# Reading a minibinder's interface with a Rufibacter lipocalin-like protein

The starting design is a 91-residue minibinder that rests its first and third helices against the target, a lipocalin-like domain-containing protein from Rufibacter.

Target sequence: MKNKLLILLLMFLSFSCFDKEDAPTMLPEGTYTGIFMRSSPTADYTSANVTLTLEGNSFSGTSDTRKYPAIGKGTYKVEGDEITFDDQSFWTAEFDWSLILDGTFSISTANNQVILTKKRGDMIDVYRLTRQEEKL

Starting design: DDKRRRFVKFVKEESREHSRMFRKQVRRLMDARKVPPKRRRKIRRIMQILIEILQRIVQRLSKRNITQEEFLQILNRLVRIIFDFLARLIQ

Predicted complex (target, then binder):
Amino acid sequence: MKNKLLILLLMFLSFSCFDKEDAPTMLPEGTYTGIFMRSSPTADYTSANVTLTLEGNSFSGTSDTRKYPAIGKGTYKVEGDEITFDDQSFWTAEFDWSLILDGTFSISTANNQVILTKKRGDMIDVYRLTRQEEKL
Amino acid sequence: DDKRRRFVKFVKEESREHSRMFRKQVRRLMDARKVPPKRRRKIRRIMQILIEILQRIVQRLSKRNITQEEFLQILNRLVRIIFDFLARLIQ
């Protein structure tokens, strides 16, 4: 009798943990730090240090560089090798709206980093992120 | 002309994205200012007119010999102008 309750609990946890294809998640929840950079064949850009927190269905983040990029808060969804951000912050027109973390990025990994890439014509926006260890 | 085709594609994609964001930010401004439903409908009509004006300007810019970065800077300025106009109406 007690074993059946334990089995149901384990099945519930497994079902909840493995929803939607639990291939090792390309983008597990947590706090990420790293660098944002836009690149272009005709212009030079600097990098910015960023923080991005993913928790549940929600994201939030910051940048150490004013208005570059513009990271706010909202929801996100991972589907295959893509992540789609739905920004829910209010942005005045003093921000460059093409620099808002919003919309669909490709996910890849390299050297223990998560790389989010969005092509904008010949420009490429890249977030290169390292997940911070959660102490426990 | 492959370079021209890529530029026109870029213009269309960025215009679509900025129009989507513009609608989003106008809605959020109306929410923040607690605009009543009747005024929201009026503001949405004005918003649609502004987007159509933006699209006409963008169409003309797509024929110019400018870079993608130059287009994006102009687009950001145009969006600022129409948003600031609408924001004054919403207050």
């Amino acid at each position: 009798m007690k074993n059946k309750l334990l089995i149901l609990l384990l099945m519930f946890l497994s079902f909840s943990c493995f929803d939607k294809e639990d291939a090792p998640t390309m983008l597990p929840e947590g706090t990420y730090t790293g660098i944002f950079m836009r690149s272009s064949p005709t212009a030079d850009y600097t990098s910015a240090n960023v923080t991005l927190t993913l928790e549940g269905n929600s994201f939030s983040g910051t940048s150490d560089t004013r208005k570059y990029p513009a990271i706010g808060k909202g929801t996100y969804k991972v589907e295959g090798d893509e992540i789609t951000f739905d920004d829910q912050s209010f942005w005045t027109a003093e921000f460059d709206w093409s620099l808002i973390l919003d919309g669909t990025f490709s996910i890849s990994t390299a050297n223990n980093q998560v790389i989010l890439t969005k092509k904008r014509g010949d420009m490429i926006d890249v977030y290169r992120l390292t997940r911070q260890e959660e102490k426990l | 002309d492959d370079k021209r085709r890529r530029f026109v594609k870029f213009v269309k994609e960025e215009s679509r994205e900025h129009s989507r964001m513009f609608r989003k930010q106008v809605r959020r401004l109306m929410d923040a200012r607690k605009v009543p439903p009747k005024r929201r409908r009026k503001i949405r009509r004005i918003m649609q007119i502004l987007i159509e004006i933006l699209q006409r300007i963008v169409q003309r810019l797509s024929k110019r010999n400018i870079t993608q970065e130059e287009f994006l800077q102009i687009l950001n300025r145009l969006v600022r102008i129409i948003f600031d106009f609408l924001a004054r109406l919403i207050q």

Binder M21, F22, Q25, V79 and F83 gather around target W97, while binder F10 and L72 meet target M123. Structures and outcomes here all come from computer modelling, with nothing measured. Each variant is compared with the incumbent, the best design so far, and is carried forward only if it replaces it.

## 1. L72W

Binder L72, on helix 3, touches target S98 and M123. Would you call L72W a gain or a loss for binding?

Prediction: seemingly a large loss. Tryptophan also reaches target R38, but helix 1 loses contacts, including the salt bridge from R6 to target D122. The bulky ring probably crowds the interface.

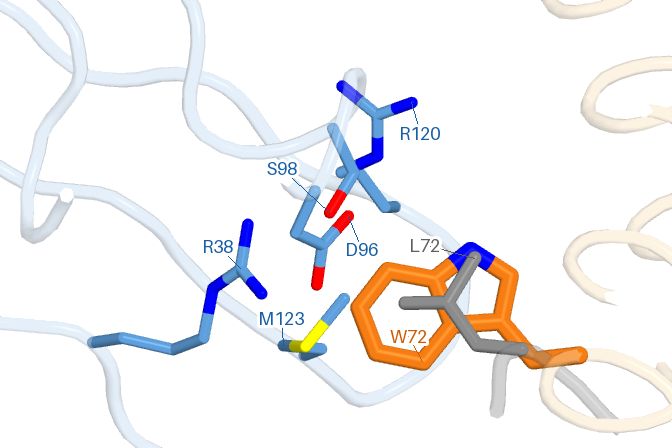
L72W near target R38, S98 and M123, with the old side chain gray, the new one orange and target residues blue. Only one of the repeated predictions is pictured each time, with dashes for its possible hydrogen bonds; the text counts only contacts that most of the models share.

## 2. E69Q

Binder E69, on helix 3, lies against target loop residue A43. Does E69Q give better modelled affinity than the incumbent has?

Prediction: no, about equal affinity. Glutamine hydrogen-bonds to target Y45 instead, suggesting that the negative charge is dispensable.

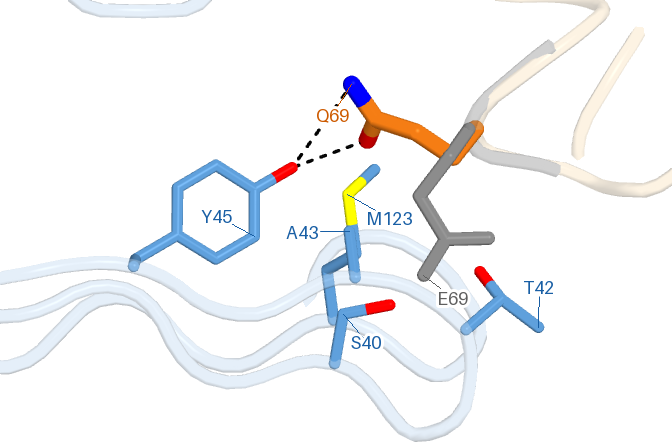
E69Q with target T42, A43 and Y45.

## 3. E14W

Binder E14, on helix 1, forms a salt bridge with target R120. If we make E14W, do we lose predicted affinity?

Prediction: yes, affinity falls. Tryptophan contacts target S98, R120 and M123, but the added surface apparently cannot replace the charge pair.

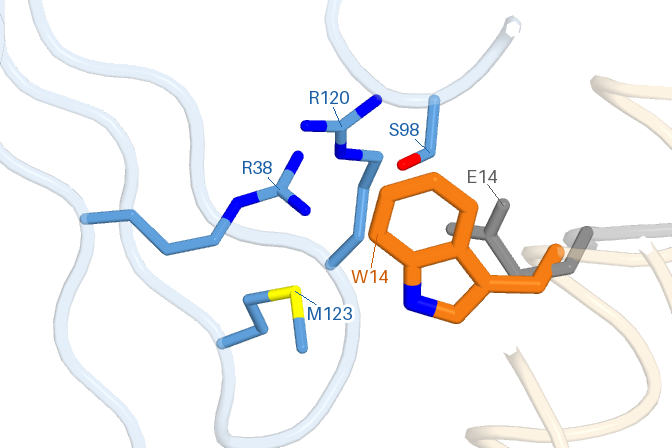
E14W with target S98, R120 and M123.

## 4. E14K

Lysine now replaces the same glutamate, the partner of target R120. Is E14K harmful or helpful?

Prediction: very harmful, apparently. Lysine puts a positive charge beside R120, probably turning attraction into repulsion. Binder K24 also loses its hydrogen bond to the backbone of target D87.

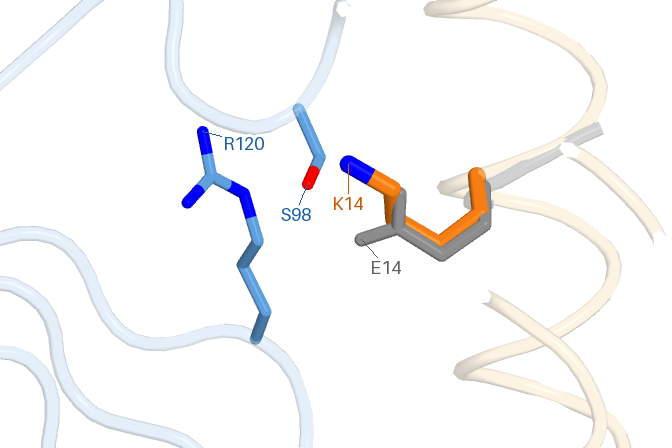
E14K with target S98 and R120.

## 5. F83L

Binder F83, on helix 3, meets target F90, A93 and W97. What does F83L do to target engagement?

Prediction: probably no change. Leucine keeps only the W97 contact, while binder H18 and N76 pick up contacts with that tryptophan. A smaller hydrophobic side chain seems sufficient.

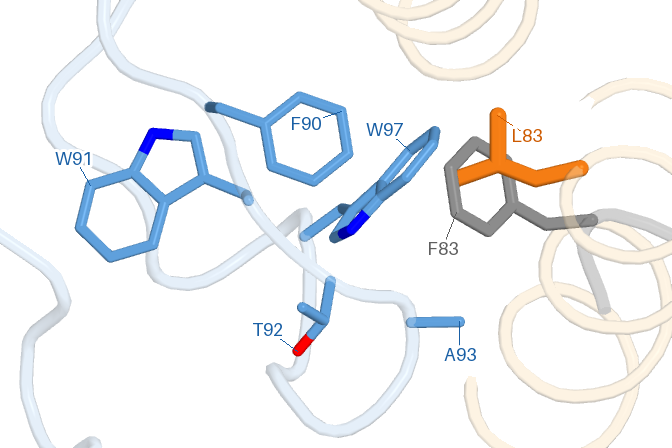
F83L with target F90, A93 and W97.

## 6. R28L

Binder R28, on helix 1, forms a salt bridge with target D87, hydrogen-bonds to the backbone of D87 and S89, and touches Q88 and S89. In your view, is R28L a gain or a loss?

Prediction: seemingly a gain, and this variant becomes the incumbent. Leucine retains only the contact with target Q88, so the contacts do not explain the improvement. Exposed polar bonds may be worth little when water competes for them.

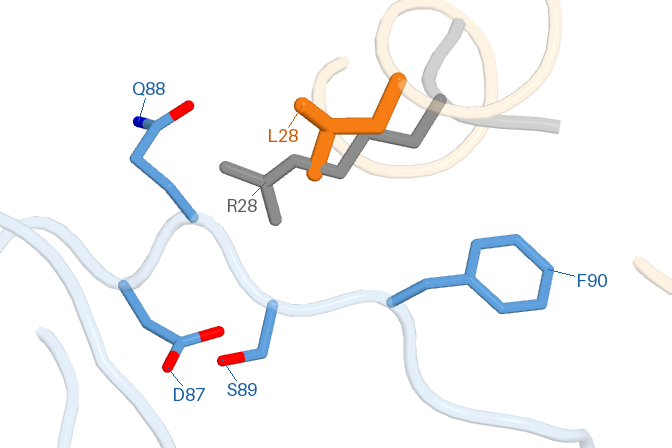
R28L with target D87, Q88 and S89.

## 7. R80Q

In the incumbent, helix 3 residue R80 touches target A93 and hydrogen-bonds to the backbone of A93 and F95. Does R80Q improve modelled affinity?

Prediction: no, affinity is about equal. Glutamine makes the same contacts, so this loop appears to accept a neutral hydrogen-bond donor as readily as a charged one.

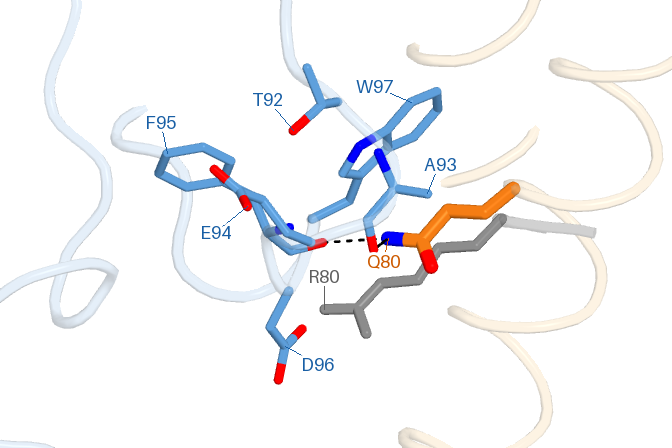
R80Q with target A93, F95 and W97.

## 8. F10Y

Binder F10, on helix 1, rests against target R120, G121 and M123. If we make F10Y, does predicted affinity drop?

Prediction: no, affinity is kept. The ring holds the same neighbours, although binder E69 and L72 lose touch with target M123. The hydroxyl finds no partner, which may be why it adds nothing.

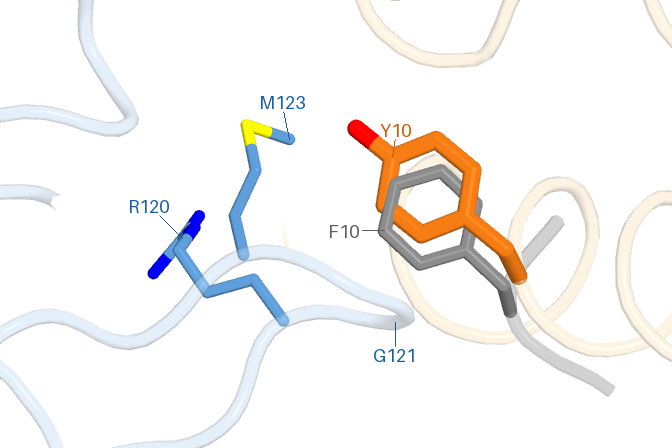
F10Y with target R120, G121 and M123.

## 9. R80H

Binder R80 still bonds to the backbone of target A93 and F95. Is R80H harmful or helpful?

Prediction: helpful, apparently, so the incumbent becomes R28L+R80H. Histidine keeps those bonds and also lies against target W97 and hydrogen-bonds to it. Binder N76 shifts its hydrogen bond from target D96 to the W97 backbone. Reaching W97, which neither arginine nor glutamine does, plausibly explains the gain.

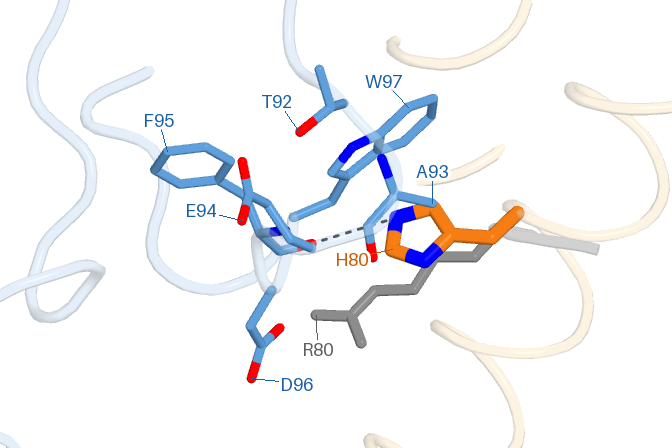
R80H with target A93, F95, D96 and W97.

## 10. D84R

Binder D84, on helix 3, has no consistent contact with the target. What consequence do you expect from D84R?

Prediction: probably no change in engagement. Arginine only grazes target A93, so the reversed charge seems too peripheral to matter.

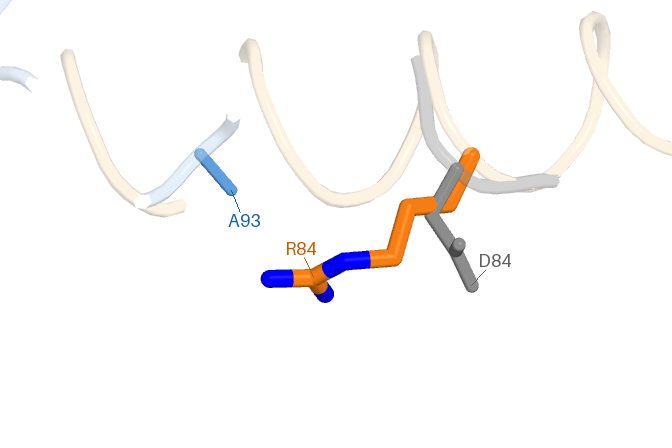
D84R with target A93.

## 11. E14R

Binder E14 remains paired with target R120. Would you judge E14R a gain or a loss?

Prediction: seemingly a loss. The arginines touch, bringing like charges together, and binder F10 loses contact with target M123. As with lysine, the lost salt bridge and added repulsion are the likely causes.

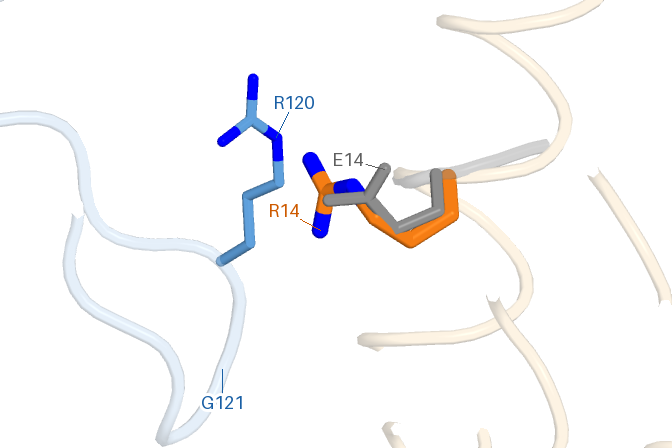
E14R with target R120 and G121.

## 12. K24R

Binder K24, on helix 1, forms salt bridges with target D86 and D102, touches D87 and hydrogen-bonds to its backbone. Does K24R give better modelled affinity than the incumbent has?

Prediction: no, about the same. Arginine reproduces all these interactions, so either positive side chain appears to suit this acidic patch.

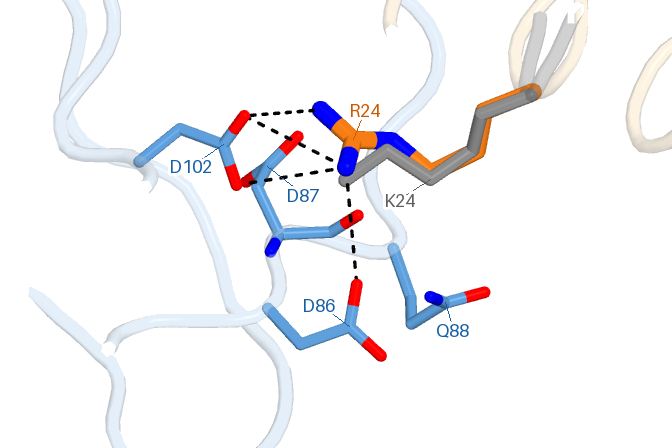
K24R with target D86, D87 and D102.

## 13. E69P

In the current incumbent, E69 hydrogen-bonds to target S40 and T42 and touches A43 and M123. If we make E69P, do we lose predicted affinity?

Prediction: no, affinity holds. Proline gives up the hydrogen bonds but stays against A43 and M123, while binder T67 meets target T42. Proline is often tolerated near the start of a helix, which may apply here.

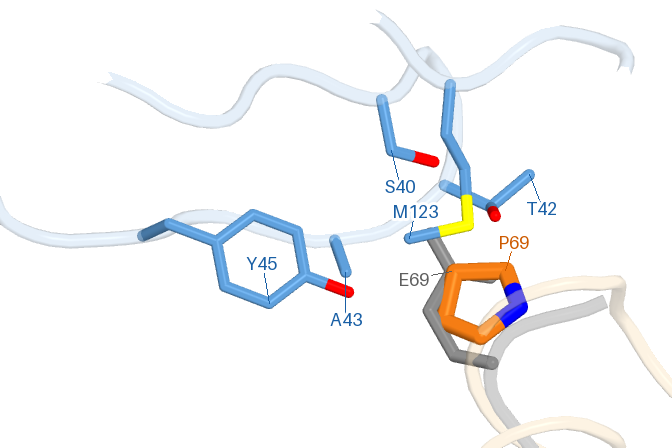
E69P with target S40, T42, A43 and M123.

## 14. E69L

Leucine next replaces the glutamate that bonds to target S40 and T42. Is E69L harmful or helpful?

Prediction: neither, apparently. Leucine merely brushes target T42, A43 and Y45. Together with the glutamine and proline variants, this suggests that the side chain here contributes little.

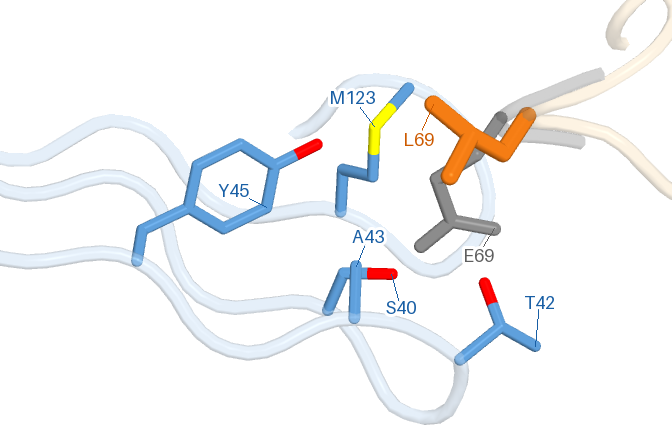
E69L with target T42, A43 and Y45.

## 15. Q25N

Binder Q25, on helix 1, hydrogen-bonds to the backbone of target S89 and W91 and nestles against F90, W91 and W97. How does Q25N affect engagement?

Prediction: probably weaker engagement. Asparagine keeps the W91 backbone bond and touches F90 and W97, but loses the S89 bond and the packing against W91. Being a methylene shorter, it likely cannot span the site.

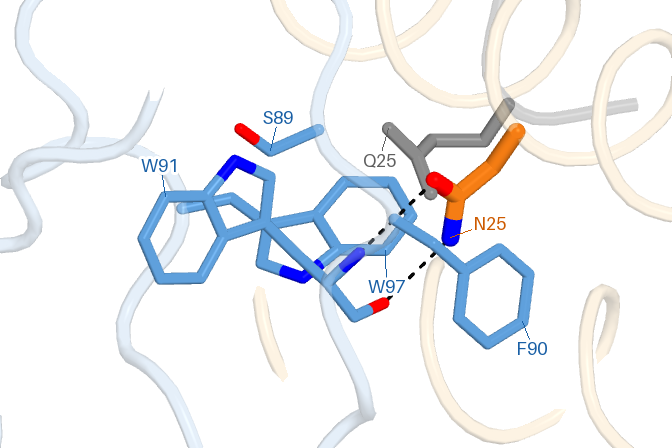
Q25N with target S89, F90, W91 and W97.

## 16. E14Y

Tyrosine now replaces the glutamate whose salt bridge holds target R120. Do you expect E14Y to be a gain or a loss?

Prediction: seemingly a large loss. Tyrosine touches target S98 and R120 and even hydrogen-bonds to R120. A neutral bond appears to be a poor substitute for the negative charge, which every replacement tried here removes.

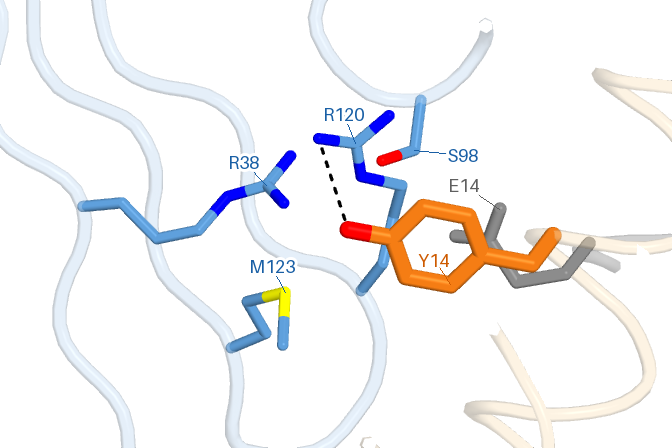
E14Y with target S98 and R120.

## 17. L72W

Binder L72 still touches target S98 and M123, now in the R28L+R80H background. Does L72W give better modelled affinity than this incumbent has?

Prediction: no, far poorer affinity. Tryptophan meets target R38, R120 and M123 but leaves S98. Binder F10 loses target M123, binder E17 loses its salt bridge to target K118, and binder Q68 loses target G121. Crowding is again the likely cause.

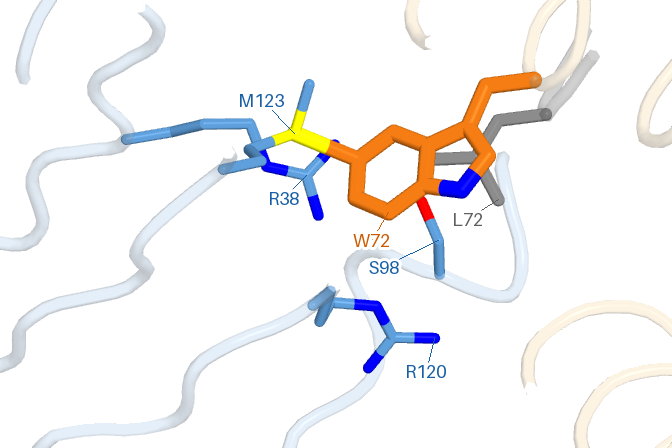
L72W with target R38, S98, R120 and M123.

## What this target wants

The best design overall is R28L+R80H, predicted to bind far better than the starting design, with a confidently modelled interface.

Final design: DDKRRRFVKFVKEESREHSRMFRKQVRLLMDARKVPPKRRRKIRRIMQILIEILQRIVQRLSKRNITQEEFLQILNRLVHIIFDFLARLIQ

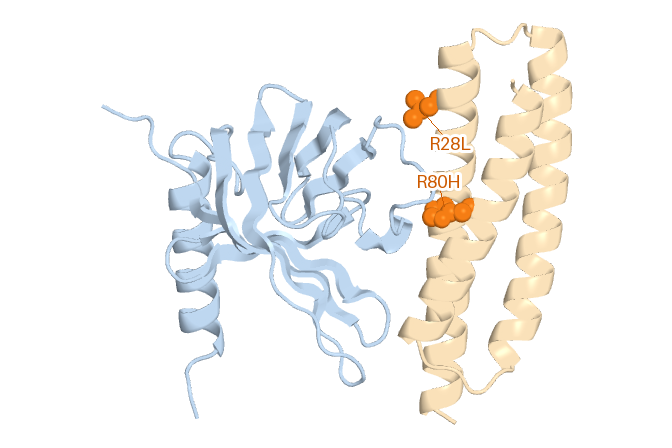
The final complex, with the target pale blue, the binder pale orange and the substituted side chains as orange spheres.

The predictions favor a binder that surrounds target W97 and the neighbouring loop. Binder Q25 needs its full length to bond to the loop backbone, and histidine at 80 reaches both the backbone and W97. Binder M21, L29, V79 and F83 supply hydrophobic contacts around target W97 and F90, with leucine also acceptable at 83. At binder position 28, leucine is preferred to arginine.

They also favor glutamate at binder position 14, opposite target R120, and accept lysine or arginine at 24, opposite target D86 and D102. Near target M123, leucine suits binder position 72, and either phenylalanine or tyrosine serves at 10. Binder positions 69 and 84 tolerate the substitutions tried without benefiting from them.

The changes to avoid, by these predictions, are a positive or aromatic side chain at binder position 14, a shorter amide at 25 and the bulk of tryptophan at 72.